A phenylalanine on a loop, the only one in the site, sat at one end of a surface where leucines and isoleucines mingled with acidic side chains. That surface belonged to the target, an archaeal GFO/IDH/MocA-like oxidoreductase domain-containing protein, and the binder was a helical miniprotein of 68 residues. Nothing here was measured: the structures and the effects on binding were all computed.

Target sequence: MSSKRVGPYNPRIRDVGIIIDLGVHDIDIMSFLLEEKVKTVYATGGKRIHPFEDFATILMTFGNTCTGLIDTNWHTPHKVRSLTVVADKGIAEVDYIEQKLILFDKEWEKDAKIERKEPLAIELDCFINYLKKNTAPPVSGEEGLHALEVAISAIDSYMNNKIIKI

Starting binder: NHSHKYNGRAQRILLFLVRAAESIFRIEGDLKRAQRTVNSGKKLAKYYPTSQELVDAIDFLDKLVKSQ

Predicted starting complex, target first:
Amino acid sequence: MSSKRVGPYNPRIRDVGIIIDLGVHDIDIMSFLLEEKVKTVYATGGKRIHPFEDFATILMTFGNTCTGLIDTNWHTPHKVRSLTVVADKGIAEVDYIEQKLILFDKEWEKDAKIERKEPLAIELDCFINYLKKNTAPPVSGEEGLHALEVAISAIDSYMNNKIIKI
Amino acid sequence: NHSHKYNGRAQRILLFLVRAAESIFRIEGDLKRAQRTVNSGKKLAKYYPTSQELVDAIDFLDKLVKSQ
Repeated sequence: MSSKRVGPYNPRIRDVGIIIDLGVHDIDIMSFLLEEKVKTVYATGGKRIHPFEDFATILMTFGNTCTGLIDTNWHTPHKVRSLTVVADKGIAEVDYIEQKLILFDKEWEKDAKIERKEPLAIELDCFINYLKKNTAPPVSGEEGLHALEVAISAIDSYMNNKIIKI
Repeated sequence: NHSHKYNGRAQRILLFLVRAAESIFRIEGDLKRAQRTVNSGKKLAKYYPTSQELVDAIDFLDKLVKSQ
């Protein structure tokens, strides 16, 4: 799956980089959706206008079956918050800003069942409601701890140009 | 007032990691998870300014966990 979490730079009160401030949210979301912990992380990033990283790309593996890609920056004039999930039976696209879910199903088009959103849509609607409630970085619980540890390892990865095993 | 000392986001995260590592080590007894959490705290302190008190706390936990 892949996510985009981008928008304009806000100079107010940021003593950390974008991986901690924004990237940690998508790490937590991806781990939650897959019901798996991150196994490895590799990240690239840099500093353009902020004292710490203000853009990053984070690649993660979850067990042996799935990968996650996060694209985040503070250099985009408009906010984009999106997630693309590629599964065996189709593709789901989530737009958090517009609060929209779009499903593309190969079997759906062949069967002319354009209205087949309910099973995956219900799961993703529950997920969207979860995301609306979780606007701050996770700093508590086992899932929150994992997401922070992965985010810190992503910083270590980009600083040292190395793959980090979690 | 200890809460006043830890107003920065990196400082609050390091405080959380210190408390998590201590709890994992002392209450749960899980040495591998405790060491992983300690290592994350040390990395955070390497890359972001925090308080020396929190750095000393995470370094103490590192030595304590490794002594087992």

In the starting model, the binder's second helix laid I13, F16 and A20 along target L145 and L148, while binder R9 and A10 met the loop around target D15. From the third helix, R36 and T37 faced target E149, and K43, L44 and Y47 covered the stretch from target I152 to N160. Binder Y48 and P49, in the following loop, rested against that phenylalanine, target F52. Each step edited the best binder so far, which I call the current lead.

Step 1 combined R36K, L44F and D59N, and gave a better predicted binder. In the third helix, L44 had touched target I152, whereas F44 also reached target I20, so the larger ring plausibly filled more of a hydrophobic space. Binder position 36 traded target E149 for I166, and binder R33 picked up a salt bridge to E149 and packing against target L145. Position 59 had no lasting contact. No edit could be credited alone, and all three were carried forward.

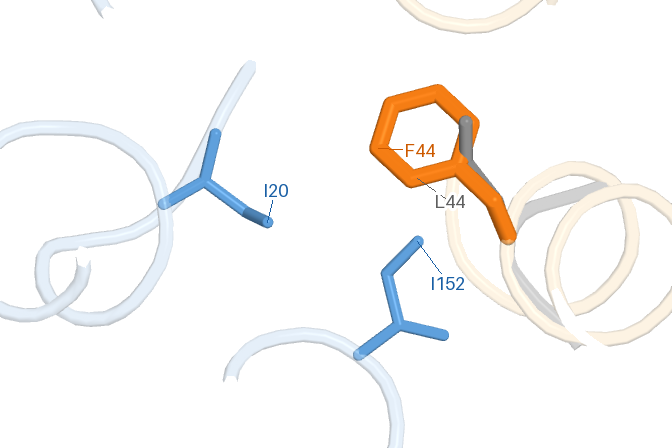
L44F beside target I20 and I152, with the old side chain gray, the new one orange and target residues blue. These views use one predicted model apiece and draw its polar contacts as dashes; only those that persist from model to model count as bonds in the text.

Step 2, with R9E, Q11N and S67A, was predicted to stabilize the complex. E9 kept the backbone hydrogen bond to target D15 and the packing on target V16, but gave up the arginine's salt bridge to target D21. Positions 11 and 67 stayed off the target. Elsewhere, binder T37 gained a backbone hydrogen bond with target E149, and binder K36 slipped off target I166. These contacts did not readily explain the gain, but this became the current lead.

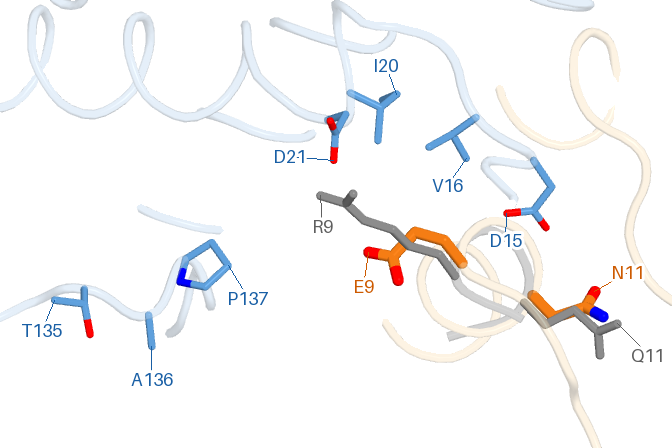
R9E and Q11N, with nearby target residues including D15, V16 and D21.

In step 3, G8K, E9R and L17W made a much poorer predicted binder, with no reliable placement on the target. G8 had only grazed target D15, and L17, in the second helix, had rested on target L148. Arginine at position 9 had already been accommodated in the starting design, so the likelier culprits were crowding by tryptophan or the loss of a flexible loop glycine.

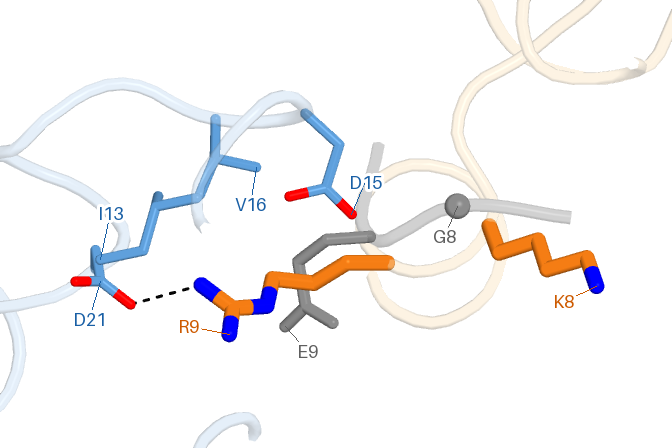
E9R and G8K near target I13, D15, V16 and D21.

Step 4 tried E9M, K36I and S40K, which were predicted to destabilize the complex severely. M9 kept the glutamate's contacts, and I36 only brushed target E149. Binder S40 had packed on E149, and the longer K40 added packing on target I152 and a hydrogen bond to target S153. Meanwhile, binder R33 left target L145, and T37 lost its backbone bond with E149. The lysine may have won its contacts by nudging the third helix out of place.

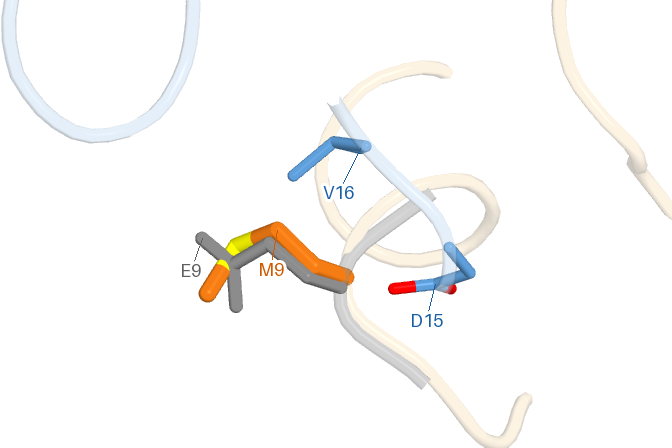
E9M next to target D15 and V16.

L17I, A20V and Y48R, in step 5, produced a far poorer predicted binder whose position was uncertain. L17 and A20 had met target L148 and L145, where side chains that branch close to the backbone might fit badly. Binder Y48 had nestled among target V16, I20, F52 and I155 while hydrogen bonding to target E53. Arginine could in principle pair with that acid, but would be a poor substitute for a ring among hydrophobic neighbors.

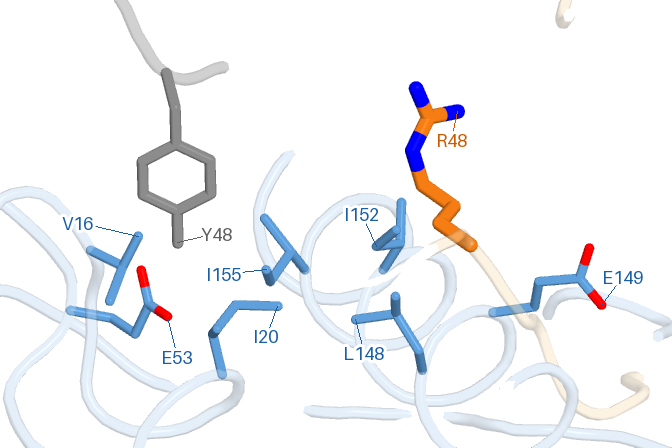
Y48R laid onto the earlier design's pose, among target residues including V16, I20, E53 and I155.

Step 6 was I24H alone, and predicted binding was essentially unchanged. The isoleucine, in the second helix, had only skimmed target L145, while the histidine hydrogen bonded to target E142. A bond at the rim competes with water, which may be why it added so little. The edit was not kept.

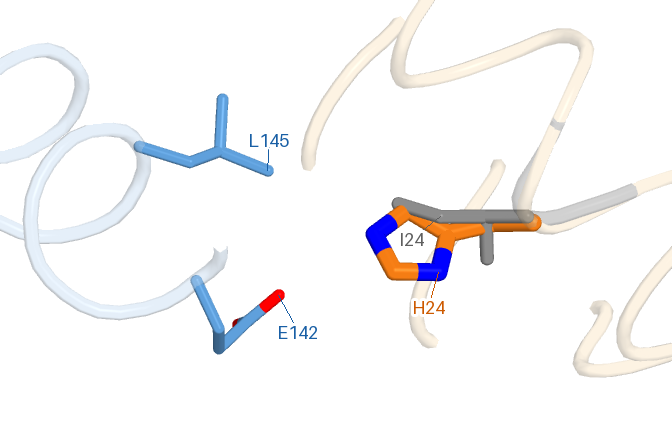
I24H near target E142 and L145.

Step 7 brought A10H, K36R and T37R, and was predicted to destabilize the complex greatly, leaving no dependable docking. A10 had made a backbone bond with target D15, K36 had been marginal, and T37 had hydrogen bonded to target E149. Since the starting design had tolerated R36, added bulk at 10 or 37 was more suspect. Opposite charge would not help an arginine that had no room beside E149.

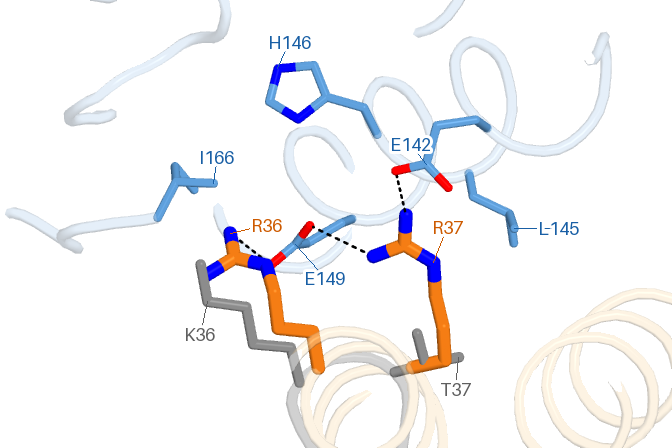
T37R and K36R near target E142, L145, H146, E149 and I166.

With I13V, step 8 was neither a better nor a poorer predicted binder. Valine still packed on target L148, suggesting that this second-helix position could spare a methyl group. Binder E9 also came close to the like charge of target D15. The current lead kept isoleucine.

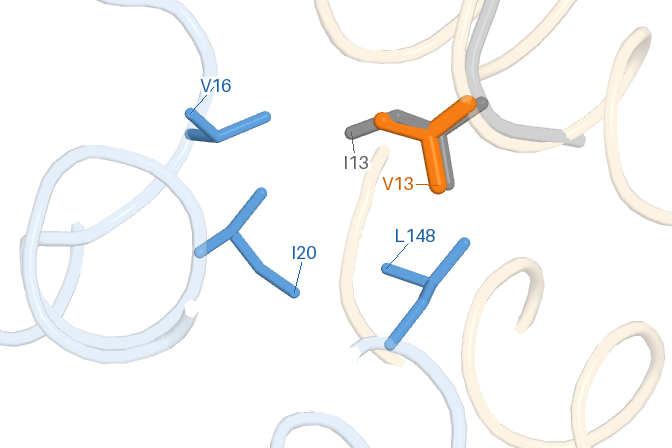
I13V with target V16, I20 and L148.

Step 9 joined S23K, K32E and K43T into a much poorer predicted binder that could not be placed with confidence. Only K43 had held steadily to the target, lying across its I152 and D156 and forming a salt bridge with the latter. Threonine would offer less reach and no charge, but the other two edits could equally have disturbed the binder itself.

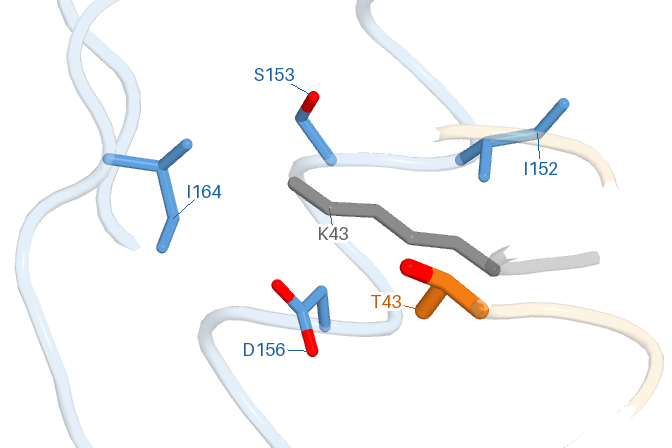
K43T laid onto the earlier design's pose, near target I152, S153, D156 and I164.

For step 10, the edits A10E, F44Y and P49H were predicted to destabilize the complex sharply, and no trustworthy arrangement emerged. Each carried a plausible cost. A10E put an acid beside target D15, F44Y brought a hydroxyl toward target I20 and I152, and P49H removed the rigid ring that had leaned on target F52. Their effects could not be separated.

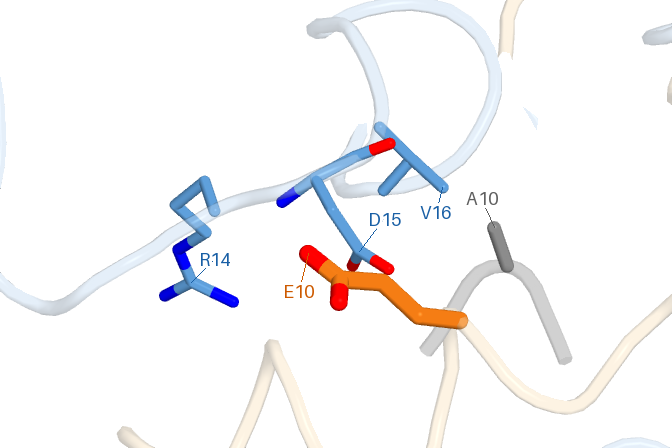
A10E laid onto the earlier design's pose, beside target R14, D15 and V16.

Step 11 changed only K43I and yielded a better predicted binder. Isoleucine kept the packing on target I152 and D156 while giving up the salt bridge. The inference was that a compact hydrophobic side chain against I152 was worth more here than an exposed ion pair made by a flexible lysine. This became the current lead.

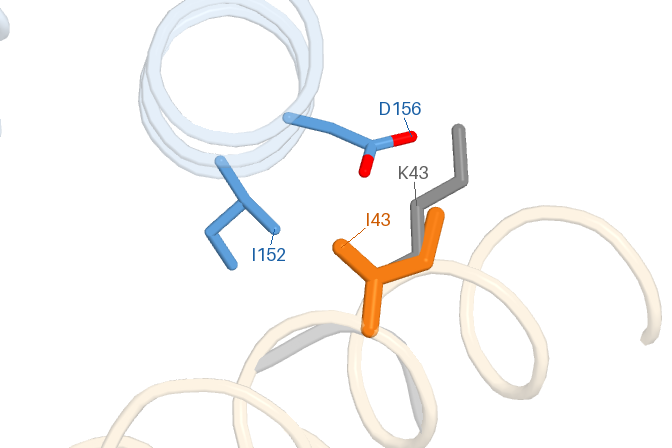
K43I against target I152 and D156, with the old binder laid onto the new pose.

Step 12 introduced N1H, Y6F and S51A, and the result was a far poorer predicted binder with no settled position. None of the original residues, two in loops and Y6 in the first helix, had touched the target consistently. The contacts offered no explanation, though an effect on the binder's own fold was possible.

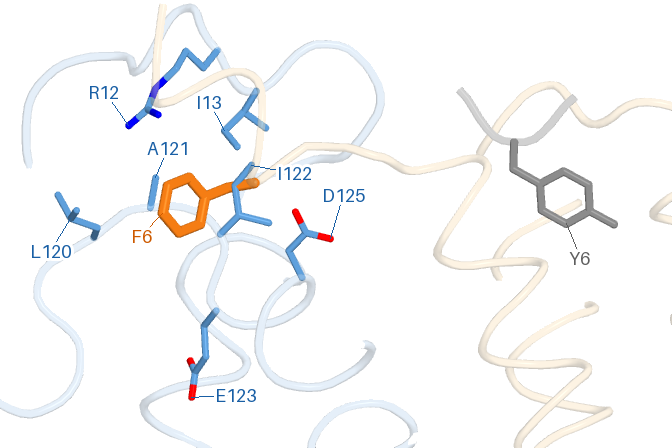
Y6F laid onto the earlier design's pose, near target residues including R12, I13, L120 and E123.

S23K by itself, in step 13, was predicted to destabilize the complex heavily, again without a credible docking. This second-helix serine had no lasting target contact, so the lysine may have upset the binder's internal packing. It also changed the reading of step 9: S23K could have accounted for that whole loss, leaving K32E and K43T unjudged.

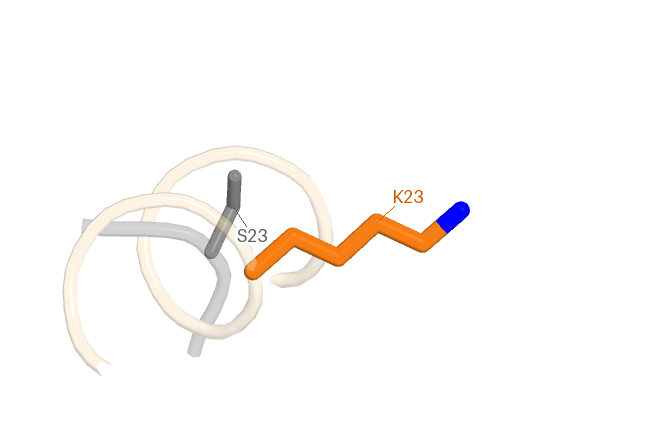
S23K, with no target residue close enough to be drawn.

Step 14, made up of R12M, I43M and Y48F, gave a poorer predicted binder. Position 12 stayed off the target, and M43 touched the same target residues as I43. F48 kept the packing on target V16, F52 and I155 and added I20, but without a hydroxyl it lost the hydrogen bond to target E53. That was the most visible cost, although the more flexible methionine at 43 could have contributed.

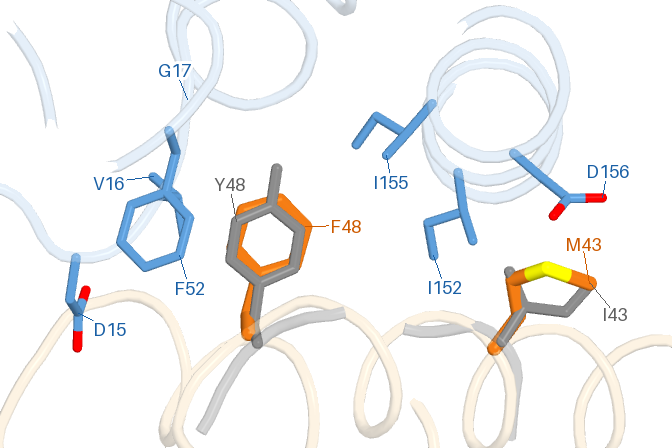
Y48F and I43M with target residues including V16, F52, I152, I155 and D156.

N7D, in step 15, left the predicted stability of the complex about where it was. Neither side chain at this loop position engaged the target, so the added charge apparently mattered little. The current lead stayed as it was.

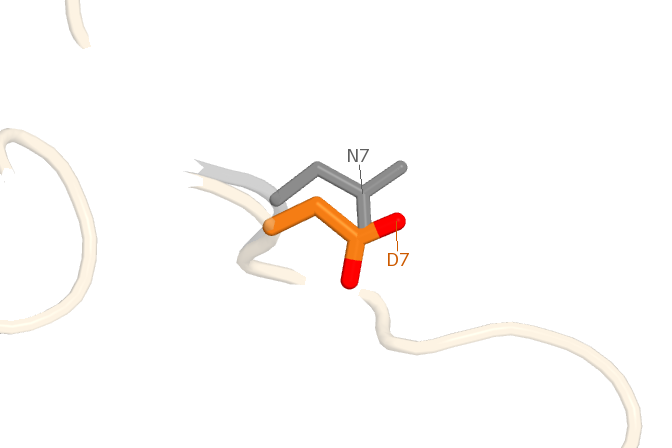
N7D, with no target residue within drawing range.

Step 16 made the edit T50V, with no appreciable change in predicted binding. This loop position stayed clear of the target with either residue. Binder F16 gained a contact with target V139, to no evident benefit, and the edit was dropped.

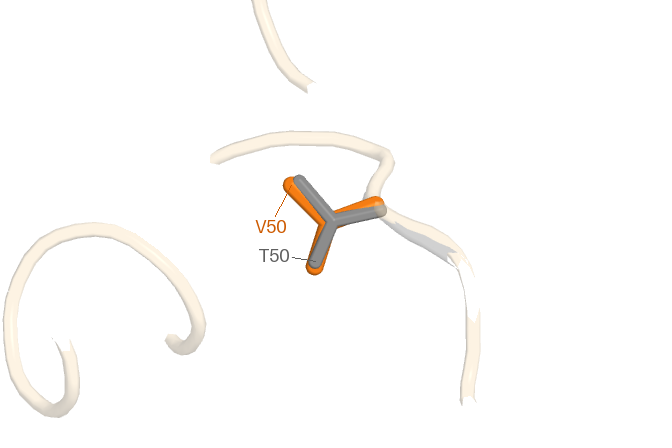
T50V, with no target residue near enough to show.

In step 17, A10G, F16W and I24V were predicted to destabilize the complex markedly, and the binder's placement became unreliable. F16 had covered target L145 and L148, where tryptophan may have been too large. Glycine could still make A10's backbone bond with target D15, but tends to loosen a helix. Position 24, only lightly engaged and tolerant of histidine, seemed the least likely cause.

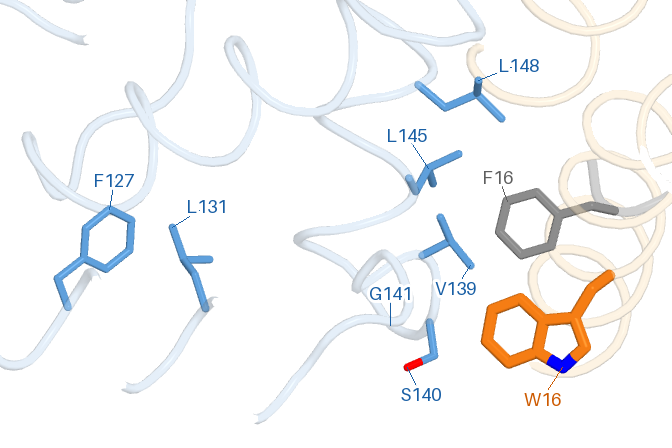
F16W among target residues including V139, S140, L145 and L148.

Step 18 grouped R12M, I24M and R33H, giving a much poorer predicted binder with no convincing position on the target. R12 had made no regular contact, and I24 very little. R33, in the third helix, had formed salt bridges with target E142 and E149 while lying on L145, a job that a shorter, mostly neutral histidine would struggle to do. Still, R12M had also appeared in the loss at step 14 and could not be cleared.

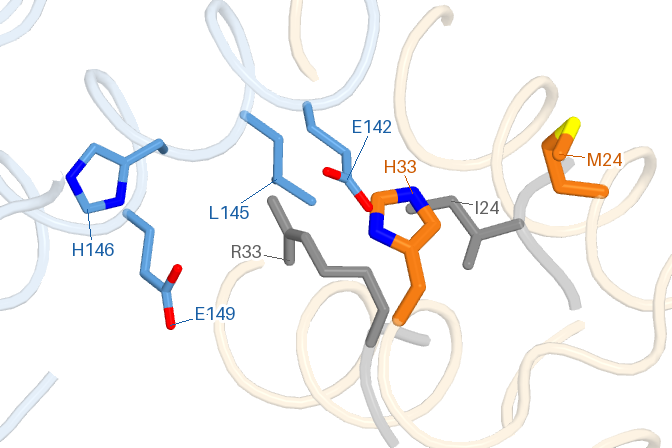
R33H and I24M near target E142, L145, H146 and E149.

The best design overall came from step 11 and carried R9E, Q11N, R36K, K43I, L44F, D59N and S67A. It was a far better predicted binder than the start, with a confidently modelled interface in which binder K46 supplied a salt bridge to target D156.

Final binder: NHSHKYNGEANRILLFLVRAAESIFRIEGDLKRAQKTVNSGKIFAKYYPTSQELVDAINFLDKLVKAQ

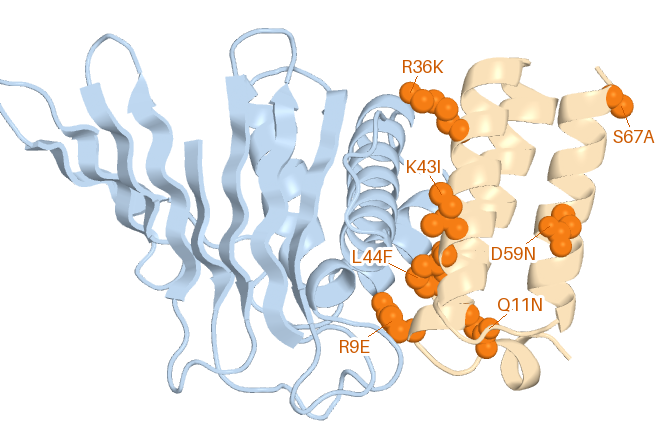
The whole final complex, with the target pale blue, the binder pale orange and side chains that differ from the start shown as orange spheres.

The predictions favored a closely fitted hydrophobic center. Binder I13 (or valine), F16, L17 and A20 covered target L145 and L148, while I43 and F44 covered target I152, with the ring also reaching target I20. Isoleucine at 43 was the only gain traced to a single edit. At the target F52 end, the favored arrangement was Y48, offering a ring for packing and a hydroxyl for target E53, flanked by P49 and by Y47, which packed on target I155 and M159 and hydrogen bonded to D156 and N160.

Around that center, the best models placed binder R33 between target E142 and E149, small polar residues at binder 37 and 40, and the backbone of E9 and A10 against target D15. The predictions argued against lysine at 23 and, less certainly because those edits came in groups, against extra bulk at 10, 16, 17, 20, 37 and 40, or replacing R33 or Y48. Acidic as the site was, they favored fit over simply adding positive charge.